# Fitting a minibinder to a DeoR family regulator

The surface covered by this binder centred on a helix of a DeoR family transcriptional regulator from Oscillospiraceae. Arginines marked one end of the helix, leucines and alanines formed its middle, and a neighbouring strand and loops supplied aromatic side chains.

Target sequence: MGPSERRQAIWEYLCSARFDTTKHLADRFGVCERTIRSDLLALACTYPIETSFGPYGGIRVSNWYHPK

Starting sequence of the 85-residue minibinder: MKLIFSKKSSLSEFDREFQRQSRRLVKKIYKRSGNKEKTKRLEKHLRTLSDMMYQYFNDDDDDDDDDDIEIDIDETFDKIAENFA

Here is the predicted structure of the unmutated complex.
Amino acid sequence: MGPSERRQAIWEYLCSARFDTTKHLADRFGVCERTIRSDLLALACTYPIETSFGPYGGIRVSNWYHPK
Amino acid sequence: MKLIFSKKSSLSEFDREFQRQSRRLVKKIYKRSGNKEKTKRLEKHLRTLSDMMYQYFNDDDDDDDDDDIEIDIDETFDKIAENFA
């Protein structure tokens, strides 16, 4: 699976799950957390995602956004 | 203007243009909708994106390959405008 295809899969998963952590995403997609952060940066250039930091932090699709 | 964000480029030049286009887009969306809530959502997202870019640019713990992300500023703002229109 290439980077573009992985990013699309992450986005589709996040749209369904609404929230996840970089650690869980890394485990789910078989890549390191740095790769997940790069993917999320690319996604944030197109889609409204929100990040939070700290031990309970994670990645959220903005609650006002719903794909068609 | 064709500005690309990458670890090889000048972050200061990209950031300056990013902020300029951010202010322009926020003004455009507010003029179009008059909706302060949509404007706040856009501002928050643009701030988040800026923070993520700075963290990525400053993050150098890995001995990764040369295939770093490249971000075209014009394409980015076109896509964001579509999603916040």

Helix 2 of the binder laid L49, M52, M53 and Y56 against the patch around target L41, A44 and C45. Binder I69 and I71 reached the same patch from a loop, while helix 3 met target C45 and T46. All structures and outcomes described here were computed by a prediction model, and none was checked by experiment. Each mutant was made from, and compared with, the best design so far, called the parent.

## The binder's loops

The first mutant, I69V, shortened a loop residue that rested on target L41 and A42. The change was predicted to be harmless but offered no gain, so the parent was kept. Valine touched target S38 and L41, and binder D63 gained a salt bridge to target R34. A smaller branched side chain apparently covered L41 adequately.

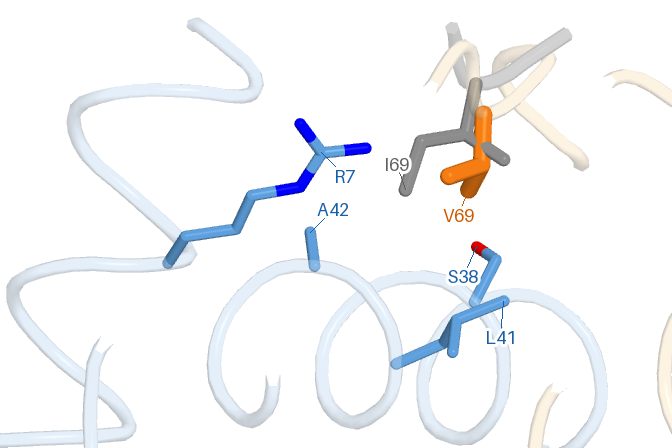
Binder change I69V, with the old side chain in gray, the new one in orange, and target R7, S38, L41 and A42 in blue. Throughout, dashed lines are the polar contacts of just the one model drawn; the text counts only contacts that most of the models share.

D62E lengthened an acidic loop residue that had no consistent contact with the target. Predicted affinity stayed level, and the change was set aside. Glutamate carried the same charge and likewise found no partner.

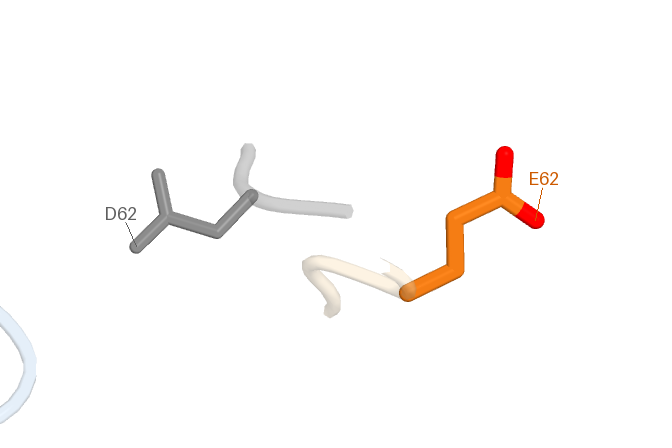
D62E, with the old binder overlaid on the new pose and no target residue near enough to draw.

I4L altered a loop residue near the binder's N terminus, also without a lasting target contact. By the score, this mutant was equivalent to the parent, which remained in place. Leucine did not engage the target either, which probably explained the tie.

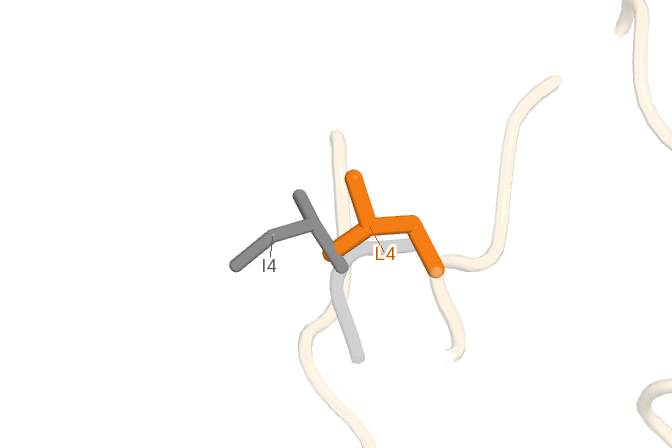
I4L, with no target residue close enough to show.

## The rim of the hydrophobic patch

K44R and K79R together replaced a helix 2 lysine that formed a salt bridge with target E50 and a helix 3 lysine that lay against target T46. The pair was predicted neither to stabilize nor to destabilize the complex and was not retained. The arginines reproduced both interactions, as might be expected of similarly long, positive side chains.

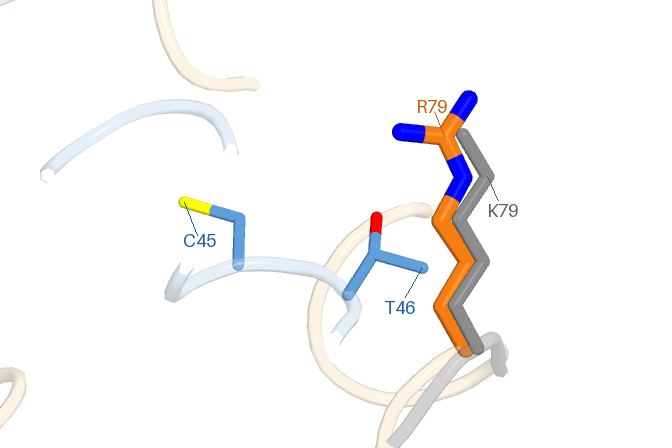
K79R beside target C45 and T46.

K79R, at the contact with target T46, was next combined with Q55K, where the helix 2 glutamine leaned on target F53. Predicted affinity hardly moved, and the parent stood. Binder K55 still met F53 and R79 still met T46, suggesting that one long polar side chain could substitute for another at both sites.

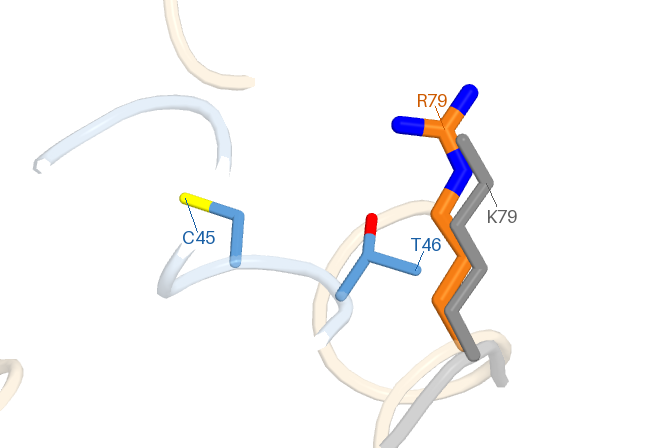
K79R in the mutant also carrying Q55K, shown with target C45 and T46.

H45V removed a helix 2 histidine that touched target A44 and P48 and hydrogen-bonded to the A44 backbone. By the model, the mutant was about as likely to bind as the parent, so histidine stayed. Valine contacted target P48 and W64, while binder K44 lost its salt bridge to target E50 and binder F84 left P48. The new nonpolar contact with W64 may have offset these losses.

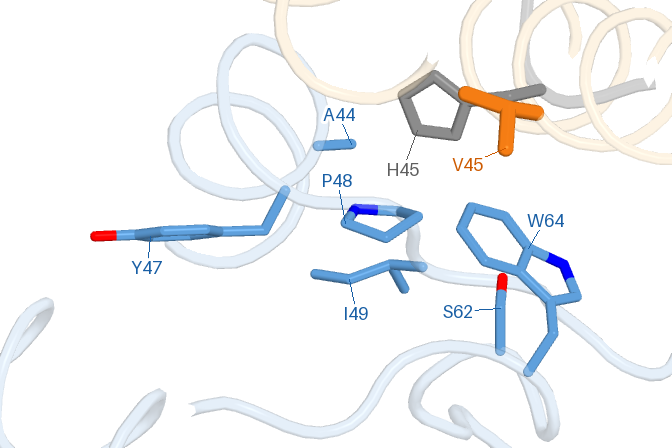
H45V among target A44, Y47, P48, I49, S62 and W64.

R41F and F84L changed two binder residues that bordered target W64, with F84 also reaching target P48. Predicted affinity decreased, and both changes were discarded. The new side chains still touched W64, but L84 did not reach P48. Because the H45V mutant had lost that contact without penalty, the contacts gave no clear explanation, and neither change could be blamed alone.

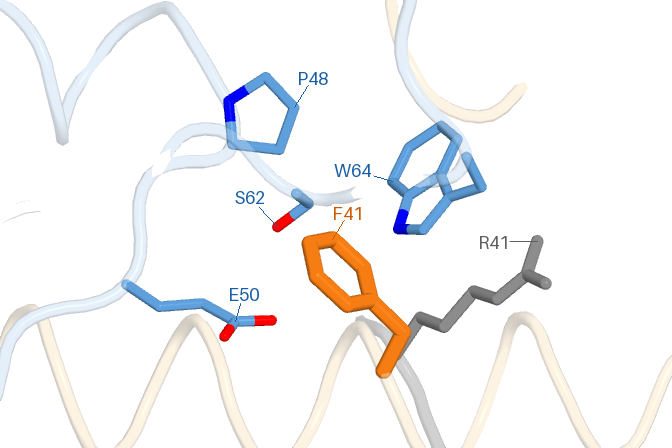
R41F near target P48, E50, S62 and W64.

Y56W enlarged the helix 2 aromatic residue lying over target S38 and L41. The change was neutral by the score and was not carried forward. Tryptophan preserved both contacts and added a hydrogen bond to S38. Such a bond may bring little when it merely replaces one to water.

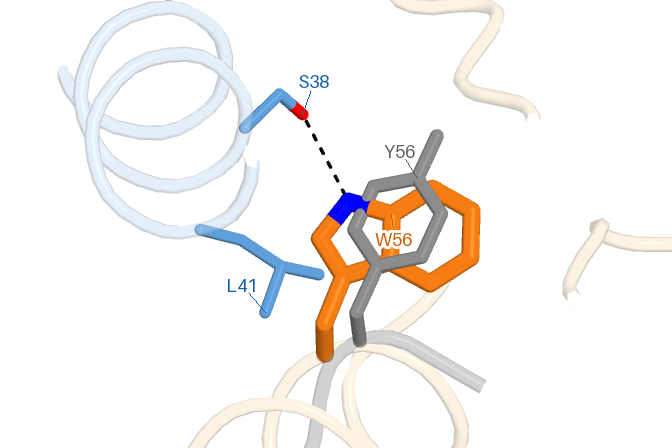
Binder Y56W against target S38 and L41.

## The acidic loop and helix 2

D64N removed a charge from the binder's run of aspartates, at a position with no regular target partner. Predicted affinity increased, and this mutant became the parent. Asparagine settled against target R34. Binder D65 now touched target V31 and hydrogen-bonded to the backbone of target C32, and binder Y56 reached target R37. Less repulsion within the loop may have let it fit more closely against the target.

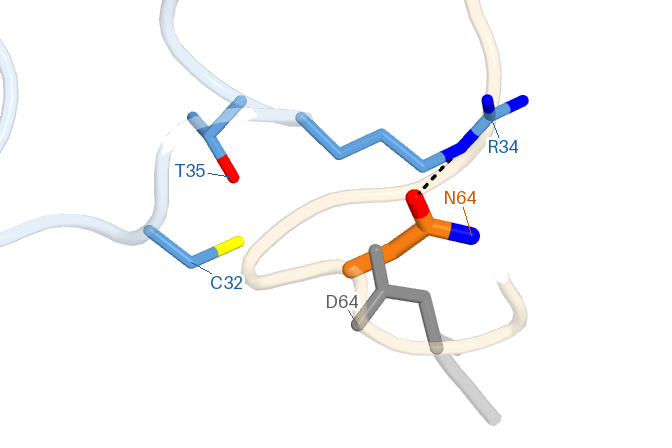
D64N with target C32, R34 and T35, the old binder overlaid on the new pose.

K44R was then tried alone, replacing a lysine that both lay against target E50 and paired with its charge. It was predicted to be harmless, no more, and the parent was unchanged. Arginine held the salt bridge, and binder T48 came into contact with E50. Either positive residue seemed to serve.

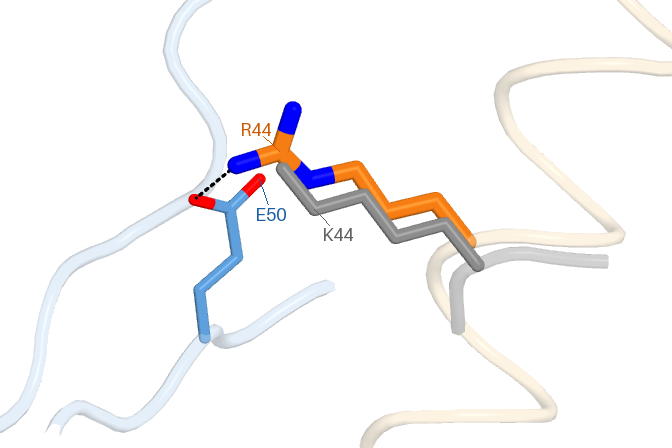
K44R facing target E50.

F5L and H45W combined a change at a loop position lacking stable target contact with one at the histidine beside target A44 and P48. The pair was predicted to stabilize the complex, and both joined D64N in the parent. Tryptophan hydrogen-bonded to the backbone of target A44 and Y47 and spread across target T46, Y47, P48 and W64. Binder D68 lost a salt bridge to target R34, and binder F84 parted from P48. Since L5 made no persistent contact, the broad indole ring was the likelier cause, although no mutant isolated it.

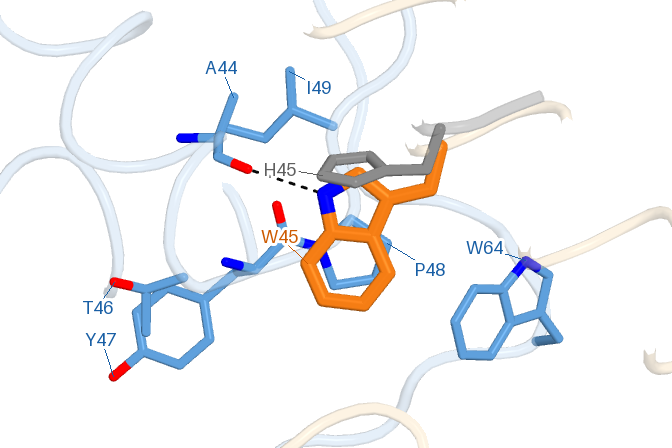
H45W surrounded by target A44, T46, Y47, P48, I49 and W64.

Y56K and F84W replaced the binder tyrosine that now spanned target R34, R37, S38 and L41 and the phenylalanine beside target W64. This mutant was inferior by the score and was dropped. Lysine hydrogen-bonded to S38 and touched L41, while W84 only grazed W64. Binder D59 lost its salt bridges to R34 and R37, although binder D67 gained one to target R6 and binder K7 no longer sat near the like charge of R34. A positive charge in place of a ring beside the arginines was plausibly unfavorable, but a poor fit at position 84 could also have contributed.

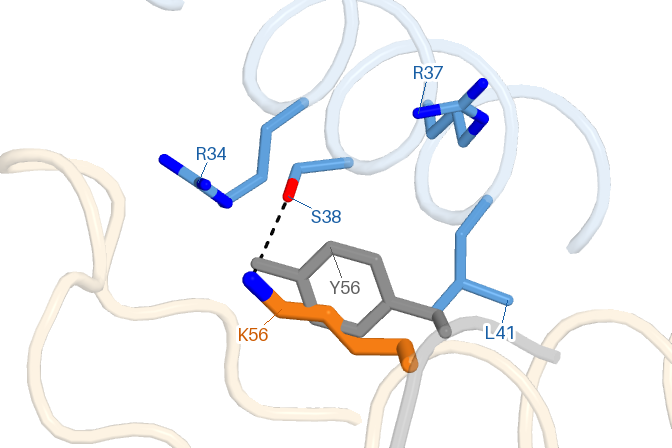
Binder Y56K with target R34, R37, S38 and L41.

D61Q and K79Q neutralized an aspartate that touched target R34, hydrogen-bonding to it through its own backbone, and the lysine on target T46. Predicted affinity was essentially unaltered, so neither was adopted. Q79 still rested on T46, but Q61 scarcely reached R34, and binder D65 lost its contacts with target V31, C32 and T35. These particular loop contacts therefore appeared dispensable.

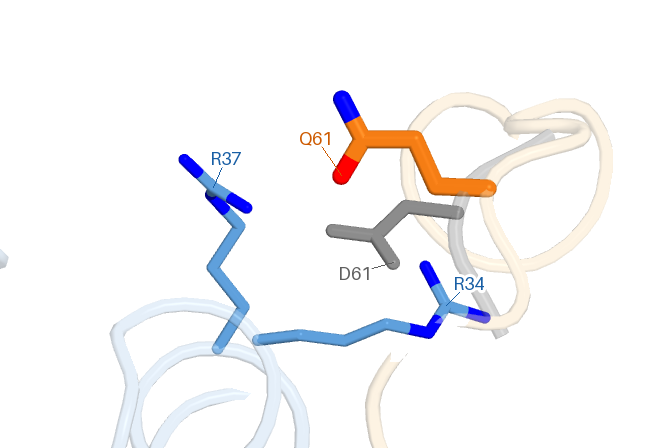
D61Q near target R34 and R37.

K44R and K79E paired the conservative change opposite target E50 with a charge reversal beside target T46. The model found binding about equally likely, and the parent was retained. R44 kept the salt bridge, E79 only brushed target C45 and T46, and binder M52 and Q55 gained contacts with the target's Y56. Charge at position 79 seemed to matter little, consistent with its uncharged partners.

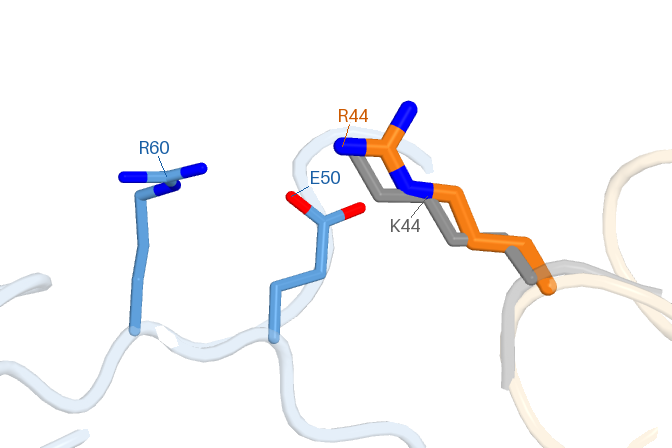
K44R with target E50 and R60.

W45Y and D66L exchanged the tryptophan spanning target T46, Y47, P48 and W64 and a loop aspartate that touched target P3, formed a salt bridge with target R6 and lay near the like charge of target D39. Predicted affinity decreased sharply, and the mutant was rejected. Tyrosine touched target A44, Y47 and P48 and kept the hydrogen bond to the A44 backbone, but lost the bond to Y47 and the contacts with T46 and W64. Leucine had no regular partner, and binder Y56, N64 and D65 lost interactions with target R34, T35 and V31, respectively. The smaller ring, a loosened loop or both could have been responsible.

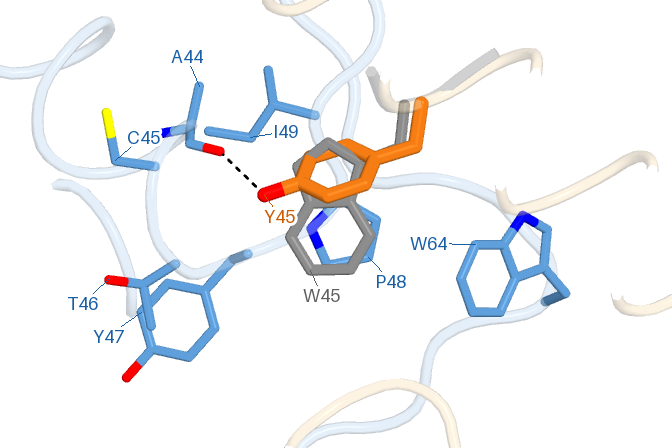
W45Y alongside target A44 through I49 and W64.

## The edges of the interface

Q55A trimmed the helix 2 glutamine lying on target F53 to a methyl side chain. The change was predicted to be helpful and entered the parent. Alanine nestled against target P55 and Y56. That target tyrosine also met binder M52 and Y56 and hydrogen-bonded to the M52 backbone, while binder N64 and D65 gave up contacts with target T35, V31 and C32. Since lysine had behaved like glutamine here, the likely advantage was small size, which could let the target loop approach helix 2.

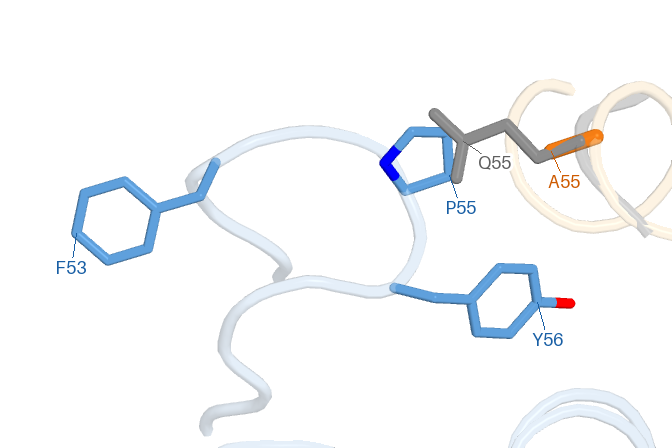
Q55A beside target F53, P55 and Y56.

D63E and K79R lengthened a loop aspartate with no consistent target contact and the lysine against target T46. The mutant was level with the parent by the score and did not replace it. E63 touched target C32, and R79 added a hydrogen bond to T46. These flexible side chains may have gained too little to repay the cost of holding them in place.

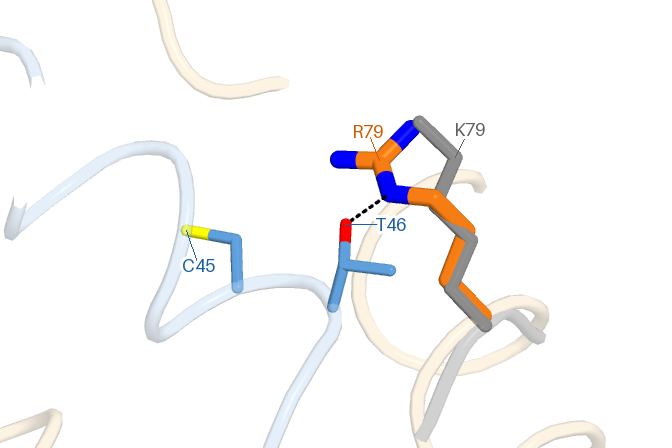
K79R in the mutant also carrying D63E, shown with target C45 and T46.

## The interface as a whole

The best design carried F5L, H45W, Q55A and D64N. It was far superior to the starting design by the score, and its interface was predicted with confidence.

Final sequence: MKLILSKKSSLSEFDREFQRQSRRLVKKIYKRSGNKEKTKRLEKWLRTLSDMMYAYFNDDDDDNDDDDIEIDIDETFDKIAENFA

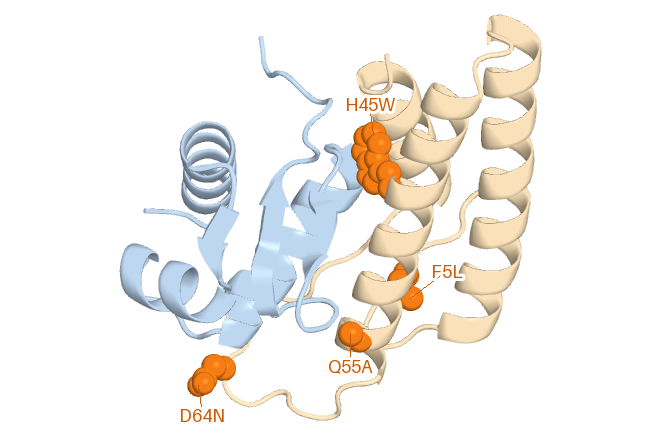
The final complex, with the target in pale blue, the binder in pale orange and the side chains that differ from the start as orange spheres.

The predictions favored a binder that covered target L41, A44 and C45 with nonpolar side chains. Binder L49, M52, F57, I69 and I71 supplied that cover, although only position 69 was varied. Around this core, the preferred binder residues were tryptophan at 45, reaching from the target backbone to W64, a small residue at 55 against the target's P55 loop, and an aromatic ring at 56 over target S38 and L41. An acidic loop, with asparagine at 64, complemented target R34 and R37 through D59 and D65. Either lysine or arginine at 44 suited target E50, and position 79 tolerated positive, neutral and negative side chains.

The predictions disfavored replacing F84 together with either R41F or Y56K, and most strongly disfavored shrinking W45 to tyrosine while making D66 hydrophobic. Because those changes came in pairs, the cautious reading was to avoid each of them.